# Mutating an antibody Fv against a DUF3387 domain-containing protein

The target, a DUF3387 domain-containing protein: MDKWVERNKERYGVQIIELKKIIEKQVIDSGSSDEFASDMYVALISGRKITPKMEAAIDRIIKAYSPDEILKREEWVNKVVPKLLMVENLIDDTSWTEDYRVNTKRFISSLVKQARSRKTLSKKQMDAVTKVYLRTKKNIEKNKKNA

The starting Fv, numbered sequentially along each chain (H: heavy, L: light, target residues unprefixed): VH: EVQLVQSGPELKKPGASVKVSCKASGYTFTSYWLNWVRQAPGQGLEWMGWIFPGDGDTTYADDFKGRFVFSLDTSVSTAYLQISSLKAEDTAVYYCERGITKPNWGQGTLVTVSS VL: DIQVTQSPSSLSASVGDRVTITCITSTDNKWALNWYQQKPGKVPKLLISGATSLQPGVPSRFSGSGSGTDFTLTISSLQPEDVATYYCLQFRGDYSTFGQGTKVEIK

Backbone model:
Amino acid sequence: MDKWVERNKERYGVQIIELKKIIEKQVIDSGSSDEFASDMYVALISGRKITPKMEAAIDRIIKAYSPDEILKREEWVNKVVPKLLMVENLIDDTSWTEDYRVNTKRFISSLVKQARSRKTLSKKQMDAVTKVYLRTKKNIEKNKKNA
Amino acid sequence: EVQLVQSGPELKKPGASVKVSCKASGYTFTSYWLNWVRQAPGQGLEWMGWIFPGDGDTTYADDFKGRFVFSLDTSVSTAYLQISSLKAEDTAVYYCERGITKPNWGQGTLVTVSS
Amino acid sequence: DIQVTQSPSSLSASVGDRVTITCITSTDNKWALNWYQQKPGKVPKLLISGATSLQPGVPSRFSGSGSGTDFTLTISSLQPEDVATYYCLQFRGDYSTFGQGTKVEIK
């Protein structure tokens, strides 16, 4: 059965290397690794038969952890977090009640935490931030006109 | 959480057929290998083979080629073991087990074959 | 097929004893060997993966060693809750094979 290990190394040598890097980084970063990635890695290096669907799944997870995809996520975080913090700071300039300001800032702060840790926000979350921003600006503008 | 829930015990006569089910939840059914393992009363574990639910690919251990058939219904995340032409020596607990690095086991299904 | 010979078939030891269980594979299995524990009336539980990697939540008194054809599971200080049957599983290639099992009892 050693021929199947050698065939996996010949056909999937790059994938074996990339999966190993992903798993090792996950262990360093969090103390554990993604089970799917680990199972595919173990299957490859133990010489298990790899079907076209398994191959596609392996390539998909490697792409998700590629340097380009990591950079795209970090660039997104670097654009979004300052916008969230700007909205959070604008809330202090509103004439809203103290409770409403505190709760709204808490909501935005939770999204900052999520953006930094998970590198994503949902469409609903992004829409909610836009609504908060627009309401905040409208209130501030209204206060200036009445002054 | 990952769960594998197997069908209940079966009492069969020699020559009959049985179909054991293994219903999966808490994970993506099509992404992980599923093994079948047999344990006769008072005996050790025997690896029967595996199925990959993503494409239905199977491998059977030599002693289980023939009367033992693995199948799937991916619409309900369920795997099946069918045993035909049952013999007394098929009396055992049959386990499904999923995954490689962090395996989860079903609770087992006792199949008793007795005249 | 890769054959696996597990020994001993049973053993009896005192609390605190060092216990060793061995599996020998018919061909070079490198690291592709797991160790399982099955307590009476329970489903099997993975203890050690890839010959040496201790699973999360498994007590540190359990360890695995070996590569190639000779593999060992060690319990450094046997405890009453370690009464079980232990199995190795080789998984090199498409086929897997369990060892015959080792029943561990307390004297």
């Amino acid at each position: 059965m050693d021929k199947w290990v050698e065939r996996n190394k010949e056909r999937y040598g790059v994938q074996i290397i990339e999966l190993k890097k992903i798993i090792e980084k996950q262990v360093i970063d969090s103390g554990s690794s993604d089970e799917f990635a680990s199972d595919m890695y173990v299957a490859l290096i133990s010489g298990r038969k790899i079907t076209p669907k398994m191959e596609a799944a392996i390539d998909r997870i490697i792409k998700a952890y590629s340097p380009d995809e990591i950079l795209k996520r970090e660039e997104w975080v670097n654009k979004v977090v300052p916008k969230l913090l700007m909205v959070e700071n604008l809330i202090d300039d509103t004439s809203w009640t103290e409770d409403y300001r505190v709760n709204t800032k808490r909501f935005i702060s939770s999204l900052v935490k999520q953006a930094r840790s998970r590198k994503t926000l949902s469409k609903k979350q992004m829409d909610a931030v836009t609504k908060v921003y627009l309401r905040t600006k409208k209130n501030i503008e209204k206060n200036k006109k009445n002054a | 959480e990952v769960q594998l829930v197997q069908s209940g015990p079966e009492l069969k006569k020699p020559g009959a057929s049985v179909k054991v089910s293994c219903k999966a939840s808490g994970y993506t059914f099509t992404s992980y290998w599923l093994n079948w393992v047999r344990q006769a009363p008072g005996q050790g574990l025997e690896w029967m083979g595996w199925i990959f639910p993503g494409d239905g690919d199977t491998t059977y251990a030599d002693d289980f080629k023939g009367r033992f058939v693995f199948s799937l219904d991916t619409s309900v995340s369920t795997a099946y073991l069918q045993i035909s032409s049952l013999k007394a020596e098929d009396t055992a607990v049959y386990y499904c087990e999923r995954g490689i690095t962090k395996p989860n086991w079903g609770q087992g299904t006792l199949v008793t074959v007795s005249s | 097929d890769i054959q696996v010979t597990q020994s001993p078939s049973s053993l009896s030891a005192s609390v605190g004893d060092r216990v060793t269980i061995t599996c020998i594979t018919s061909t070079d299995n490198k690291w592709a060997l797991n160790w399982y524990q099955q307590k009476p009336g329970k489903v099997p539980k993975l203890l050690i993966s890839g010959a040496t990697s201790l699973q999360p939540g498994v007590p540190s008194r359990f360890s695995g060693s070996g590569s190639g054809t000779d593999f060992t599971l060690t319990i450094s200080s046997l405890q009453p809750e370690d009464v079980a049957t232990y199995y190795c599983l080789q998984f090199r290639g498409d086929y897997s094979t369990f060892g015959q099992g080792t029943k561990v009892e307390i004297k």

All structures and changes in binding described here were computed, not measured.

## Round 1: histidine in place of H:Asp55, glutamate in place of H:Asp57

Both aspartates sat in CDR-H2. H:Asp55 hydrogen-bonded to the target's Thr51 and packed against Thr51 and Lys53, while H:Asp57 formed a salt bridge with Lys49 and leaned on Thr51.

The pair was predicted to weaken binding greatly, so the starting design remained the reference. No reliable pose emerged. Short acidic side chains probably suit this lysine-rich stretch, and these mutations removed one charge and moved the other.

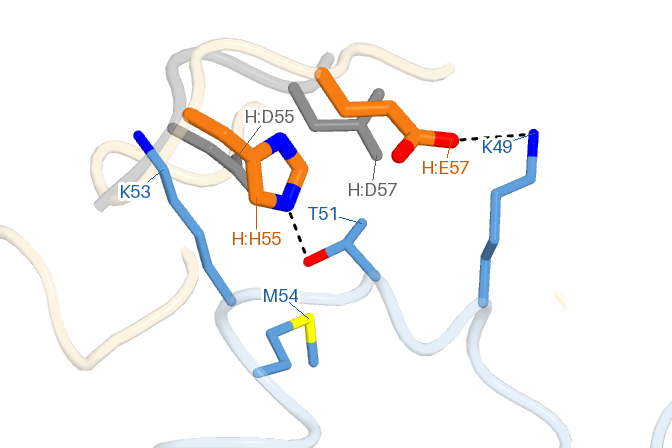
Histidine at H:55 and glutamate at H:57 near Lys49, Thr51 and Lys53, with old side chains gray, new ones orange and target residues blue. Throughout, dashed lines are the polar contacts of just the one model drawn; the text follows the consensus of the predictions, so the two can differ.

## Round 2: arginine in place of H:Asp55, leucine in place of L:Phe91

The loss of the Thr51 hydrogen-bonding aspartate was paired here with a smaller side chain in CDR-L3, where L:Phe91 rested on Ser46.

This variant was far less likely to bind, by the model, and was dropped. It had no dependable placement. Arginine beside Lys53 could be repulsive, although the leucine's share could not be separated.

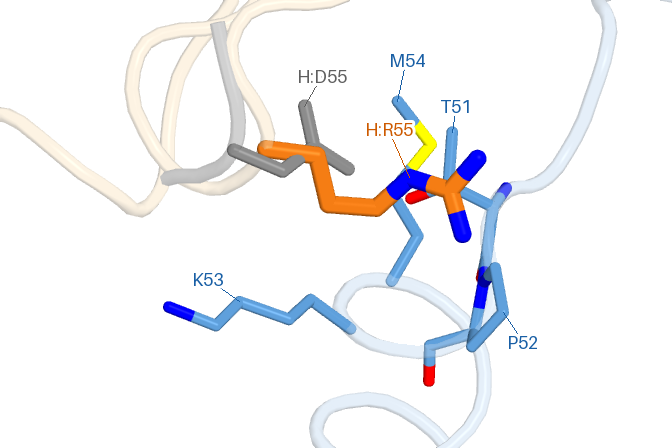
Arginine at H:55, overlaid on the reference pose near Thr51 and Lys53.

## Round 3: tyrosine in place of H:Phe52 and of H:Thr58

In CDR-H2, H:Phe52 lay against Met40 and Met54, and H:Thr58 only grazed Lys49.

Predicted binding was essentially unchanged, and the reference stood. H:Tyr52 kept Met54 but lost Met40, while H:Tyr58 found no lasting partner. A hydroxyl seemed to offer little to this nonpolar patch.

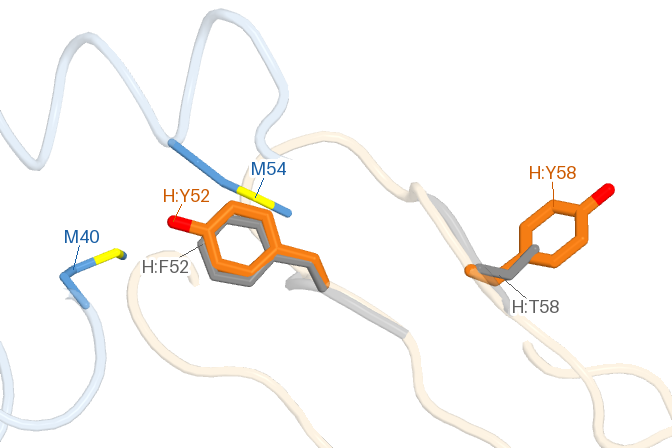
Tyrosines at H:52 and H:58, shown with Met40 and Met54.

## Round 4: tyrosine in place of H:Asp55, arginine in place of H:Asp57

These mutations removed both carboxylates facing Lys49, Thr51 and Lys53.

The predicted effect was strongly negative, and neither was kept. The complex could not be modelled with confidence. Putting a positive charge where Lys49 had found its salt-bridge partner was a plausible cause, as was the bulk beside Thr51.

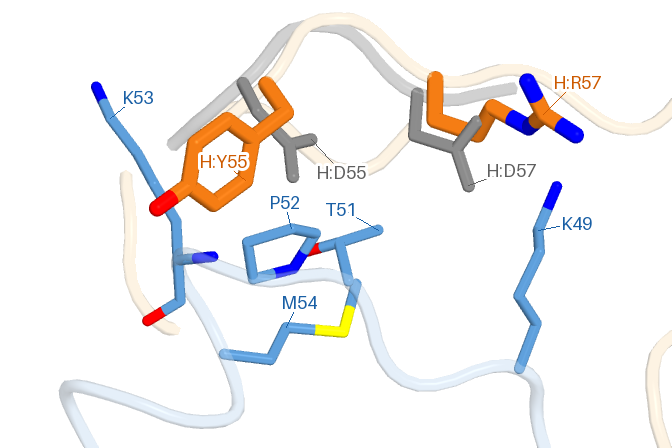
Tyrosine at H:55 and arginine at H:57, overlaid on the reference pose near Lys49, Thr51 and Lys53.

## Round 5: tyrosine in place of H:Ser31, glutamine in place of L:Gly93

H:Ser31, in CDR-H1, touched Phe36. L:Gly93, in CDR-L3, made a backbone-to-backbone hydrogen bond with Ser46.

The variant was predicted to bind much more weakly and was set aside, with no trustworthy pose to inspect. Such a close backbone approach may require glycine, though the tyrosine could also have crowded Phe36.

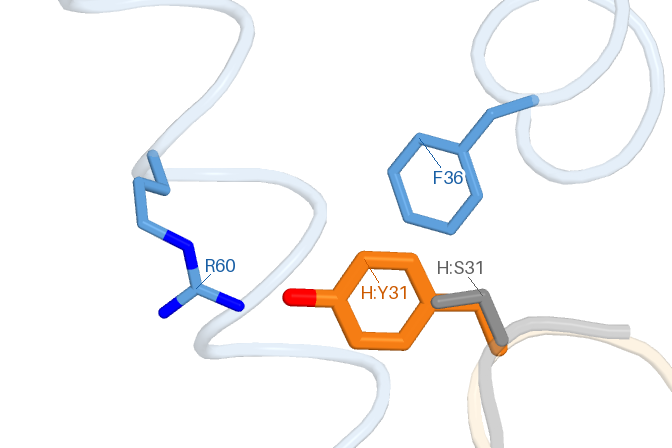
Tyrosine at H:31, overlaid on the reference pose near Phe36 and Arg60.

## Round 6: tyrosine in place of H:Trp33, serine in place of H:Asp55

H:Trp33 of CDR-H1 packed against Met40, Ala43, Arg48 and Met54, next to the Thr51 and Lys53 patch held by H:Asp55.

Together the mutations were predicted to weaken binding severely, so the reference stayed. The binding mode became uncertain. Tyrosine probably could not fill the indole's space, and serine gave up the charge near Lys53.

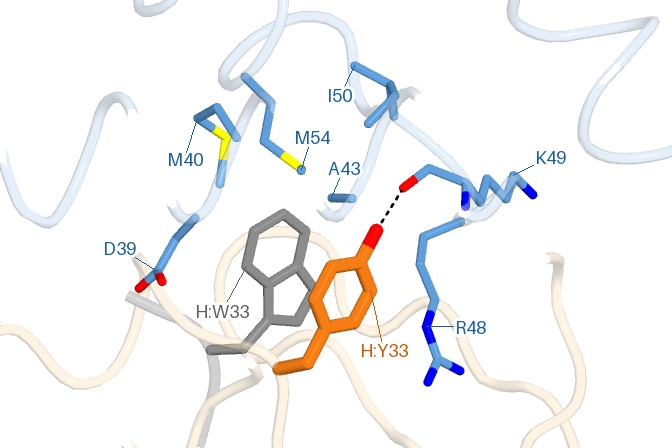
Tyrosine at H:33 among Met40, Ala43, Arg48 and Met54.

## Round 7: asparagine in place of H:Ser31, glutamate in place of L:Lys30

H:Ser31 sat against Phe36, whereas L:Lys30, in CDR-L1, had no persistent contact with the target.

This design was predicted to bind more tightly and became the reference. H:Asn31 still touched Phe36, L:Glu30 remained free of steady contacts, and H:Ile100 picked up packing against Arg48. The contacts did not clearly explain the gain, though the charge reversal might suit the target's many lysines.

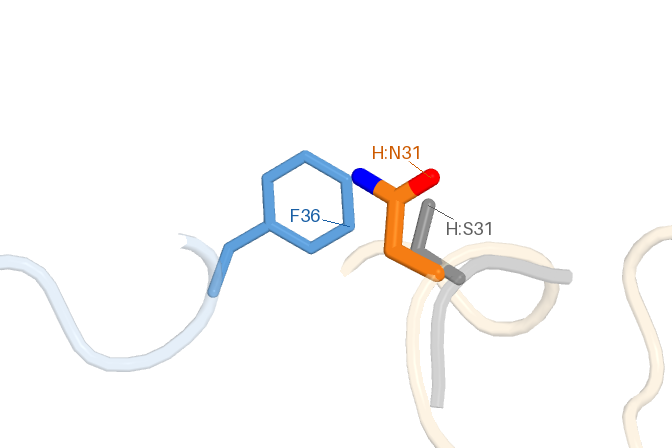
Asparagine at H:31 beside Phe36.

## Round 8: tyrosine in place of H:Gly54, asparagine in place of H:Asp55

In CDR-H2, H:Gly54 brushed Lys53, while its neighbour H:Asp55 packed on that lysine and hydrogen-bonded to Thr51.

By the model, binding became far less likely, and the round 7 reference was retained. No convincing pose was found. Asparagine preserves aspartate's size, so the lost charge or the ring replacing glycine may have been responsible.

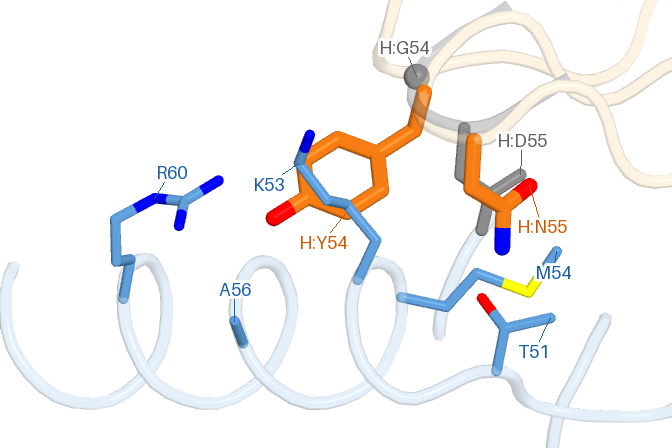
Tyrosine at H:54 and asparagine at H:55, overlaid on the reference pose near Thr51 and Lys53.

## Round 9: arginine in place of H:Lys102, isoleucine in place of L:Phe91

H:Lys102 of CDR-H3 hardly reached Glu35, and L:Phe91 packed on Val42 in the current reference.

The pair was predicted to strengthen binding and was carried forward. H:Arg102 hydrogen-bonded to the backbone and side chain of Ser33 and packed on Glu35, while L:Ile91 only skimmed Ser46 and Arg48. Elsewhere, L:Asn29 bonded to the Ile45 backbone, L:Trp31 met Tyr41, and H:Ile100 left Arg48. The guanidinium's reach and extra donors offered a likely explanation, but its contribution was not isolated.

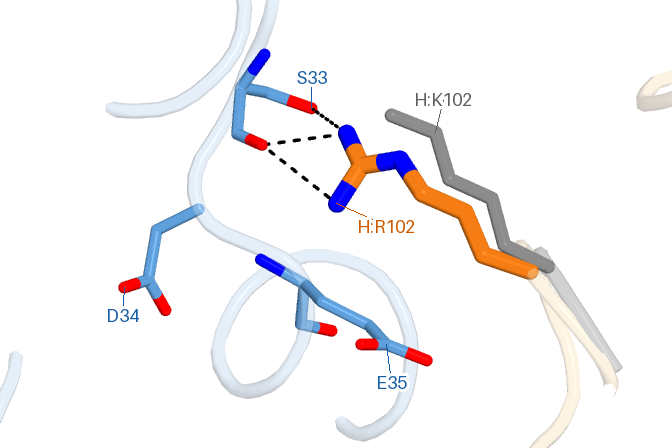
Arginine at H:102 beside Ser33, Asp34 and Glu35.

## Round 10: glutamate in place of H:Tyr32, leucine in place of H:Arg98

H:Tyr32 of CDR-H1 lay on Glu35 and Phe36, and H:Arg98, at the base of CDR-H3, formed a salt bridge with Glu35.

The predicted effect was sharply negative, leaving the reference as it was. The model gave no firm pose. Removing Glu35's counter-charge while placing another acid beside it was probably costly.

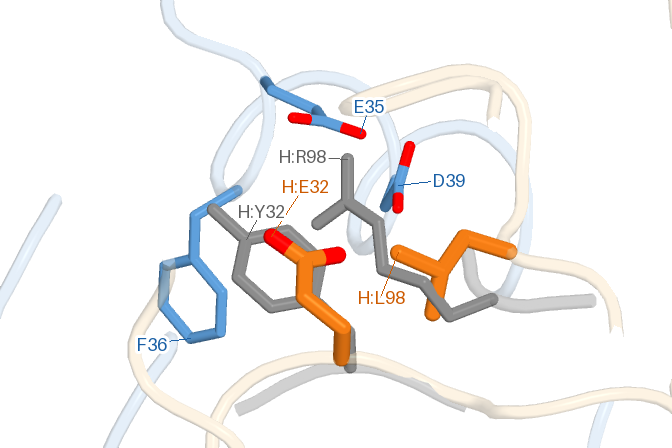
Glutamate at H:32 and leucine at H:98, overlaid on the reference pose near Glu35, Phe36 and Asp39.

## Round 11: histidine in place of H:Gly99, glutamine in place of H:Ile100

Within CDR-H3, H:Gly99 lightly touched Asp39. H:Ile100 hydrogen-bonded to Asp39 through its backbone and packed on Asp39 and Val42.

Much weaker binding was predicted, and the variant was discarded without a credible pose. Histidine may have been too large for this spot, or glutamine too polar for Val42.

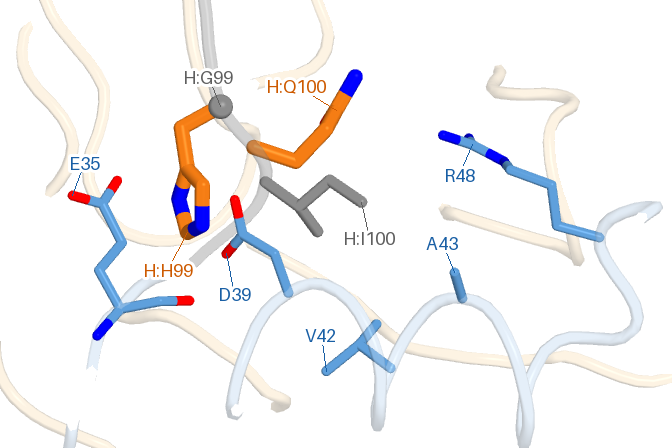
Histidine at H:99 and glutamine at H:100, overlaid on the reference pose near Asp39 and Val42.

## Round 12: tyrosine in place of L:Ile91 and of L:Arg92

In CDR-L3, L:Ile91 made marginal contact with Ser46 and Arg48, and L:Arg92 packed against Asp2 in a salt bridge.

The predicted effect was about neutral, so the reference held. L:Tyr91 packed on Val42 and Ser46, while L:Tyr92 hydrogen-bonded to Asp2 and the Met1 backbone and touched Val5. These gains may have been offset by losing the salt bridge and the contacts of L:Asn29 with Ile45 and L:Trp31 with Tyr41.

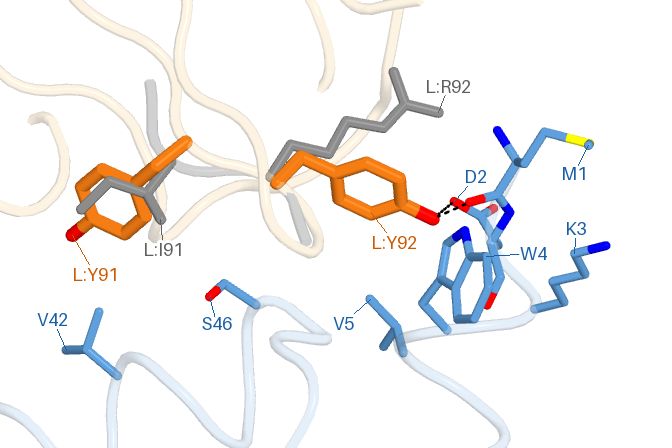
Tyrosines at L:91 and L:92 with Met1, Asp2, Val5, Val42 and Ser46.

## Round 13: tryptophan in place of H:Phe52, leucine in place of L:Ala32

H:Phe52 covered Met40 and Met54, while L:Ala32 of CDR-L1 scarcely met Ser46.

The enlarged pair was predicted to bind more tightly, and this design became the reference. H:Trp52 kept both methionines and added Lys53, and L:Leu32 packed on Val42 and Ser46. The H:Gly54 backbone bond to Lys53 was lost, as were the contacts of L:Asn29 with Ile45 and L:Trp31 with Tyr41. Fuller nonpolar packing at either site, or both, presumably outweighed those losses.

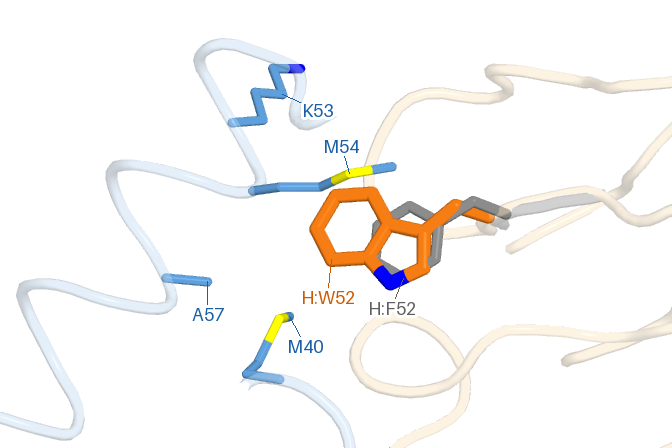
Tryptophan at H:52 with Met40, Lys53, Met54 and Ala57.

## Round 14: serine in place of H:Gly99, tyrosine in place of L:Arg92

H:Gly99 lay just within reach of Asp39, and L:Arg92 still held its salt bridge to Asp2.

Binding was predicted to stay much the same, and neither mutation was adopted. H:Ser99 hydrogen-bonded to Glu35 and Asp39, while L:Tyr92 bonded to Asp2 and packed on Asp2 and Val5. The new hydrogen bonds may only have repaid the lost ion pair and the cost of displacing water.

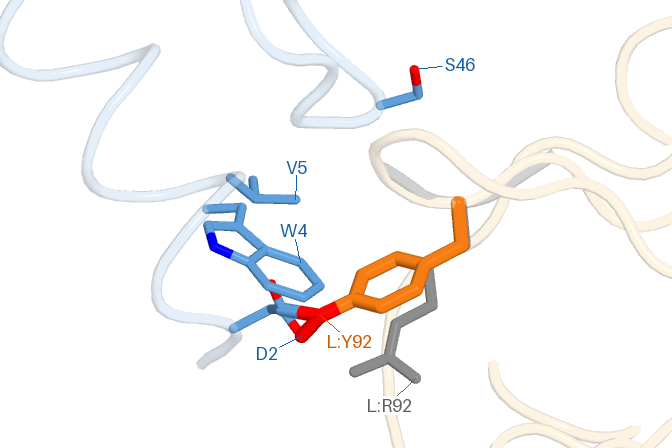
Tyrosine at L:92 near Asp2 and Val5.

## Round 15: tyrosine in place of H:Asp55, phenylalanine in place of L:Gly93

Aromatic rings replaced the aspartate engaging Thr51 and Lys53 and the glycine whose backbone bonded to Ser46.

A large loss of binding was predicted, and the reference was unchanged. No well-defined complex resulted. Both positions had appeared in earlier unfavourable pairs, so either might have been intolerant of bulk.

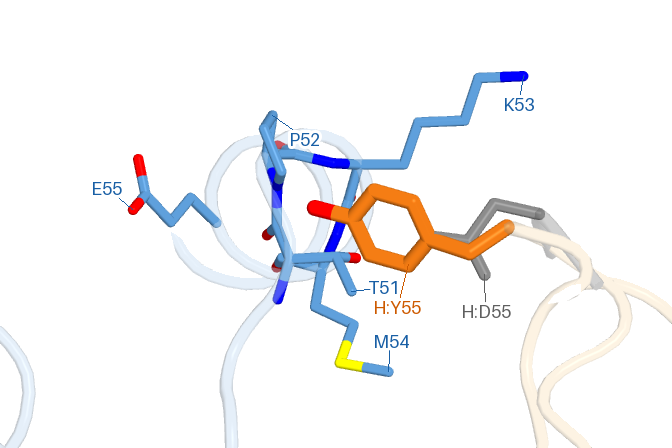
Tyrosine at H:55, overlaid on the reference pose near Thr51 and Lys53.

## Round 16: asparagine in place of H:Gly54, leucine in place of H:Ile100

H:Gly54 made glancing contact with Lys53, and H:Ile100 packed on Asp39 and Val42, with its backbone bonded to Asp39.

The pair was predicted to weaken binding and was not kept. H:Asn54 packed on Lys53, and H:Leu100 preserved the old contacts while adding Ala43 and Arg48. L:Trp31 gained Ile23 and Tyr41, and L:Ile91 gained Val42, but H:Trp52 lost Lys53 and H:Asp57 lost Thr51. A side chain at H:54 may have disturbed CDR-H2, though the added contacts made the decline hard to explain.

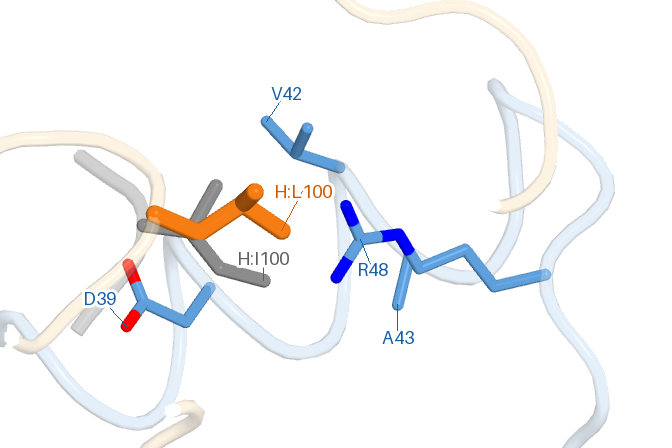
Leucine at H:100 with Asp39, Val42, Ala43 and Arg48.

## What the target wants from a binder

The best design came from round 13 and carried H:Asn31, H:Trp52, H:Arg102, L:Glu30, L:Leu32 and L:Ile91. It had a confidently modelled interface and was predicted to bind far more tightly than the start.

Its sequence: VH: EVQLVQSGPELKKPGASVKVSCKASGYTFTNYWLNWVRQAPGQGLEWMGWIWPGDGDTTYADDFKGRFVFSLDTSVSTAYLQISSLKAEDTAVYYCERGITRPNWGQGTLVTVSS VL: DIQVTQSPSSLSASVGDRVTITCITSTDNEWLLNWYQQKPGKVPKLLISGATSLQPGVPSRFSGSGSGTDFTLTISSLQPEDVATYYCLQIRGDYSTFGQGTKVEIK

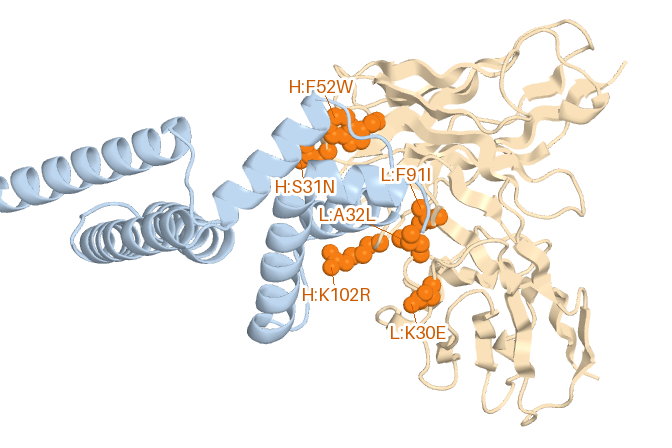
The final complex, with the target pale blue, the binder pale orange and the mutated side chains as orange spheres.

The predictions favoured large aromatics at H:33, H:50 and H:52 over the patch formed by Met40, Arg48 and Met54, and aliphatic side chains at H:100 and L:32 against Val42. They also favoured matching charges: aspartates at H:55 and H:57 facing Lys49, Thr51 and Lys53, and arginines at H:98 and H:102 near Glu35, with H:Tyr32 packed alongside. Hydrogen bonds from H:Ile100 and H:Thr101 to Asp39, from L:Gly93 to Ser46 and from L:Asp94 to Lys49 completed the predicted anchoring. L:91 and L:92 appeared more permissive.

The predictions argued against replacing H:Asp55, reversing the charge complementarity, or adding bulk at H:Gly54, H:Gly99 or L:Gly93, although serine was tolerated at H:99. Because every mutation came with a partner, these preferences for individual positions remained inferences.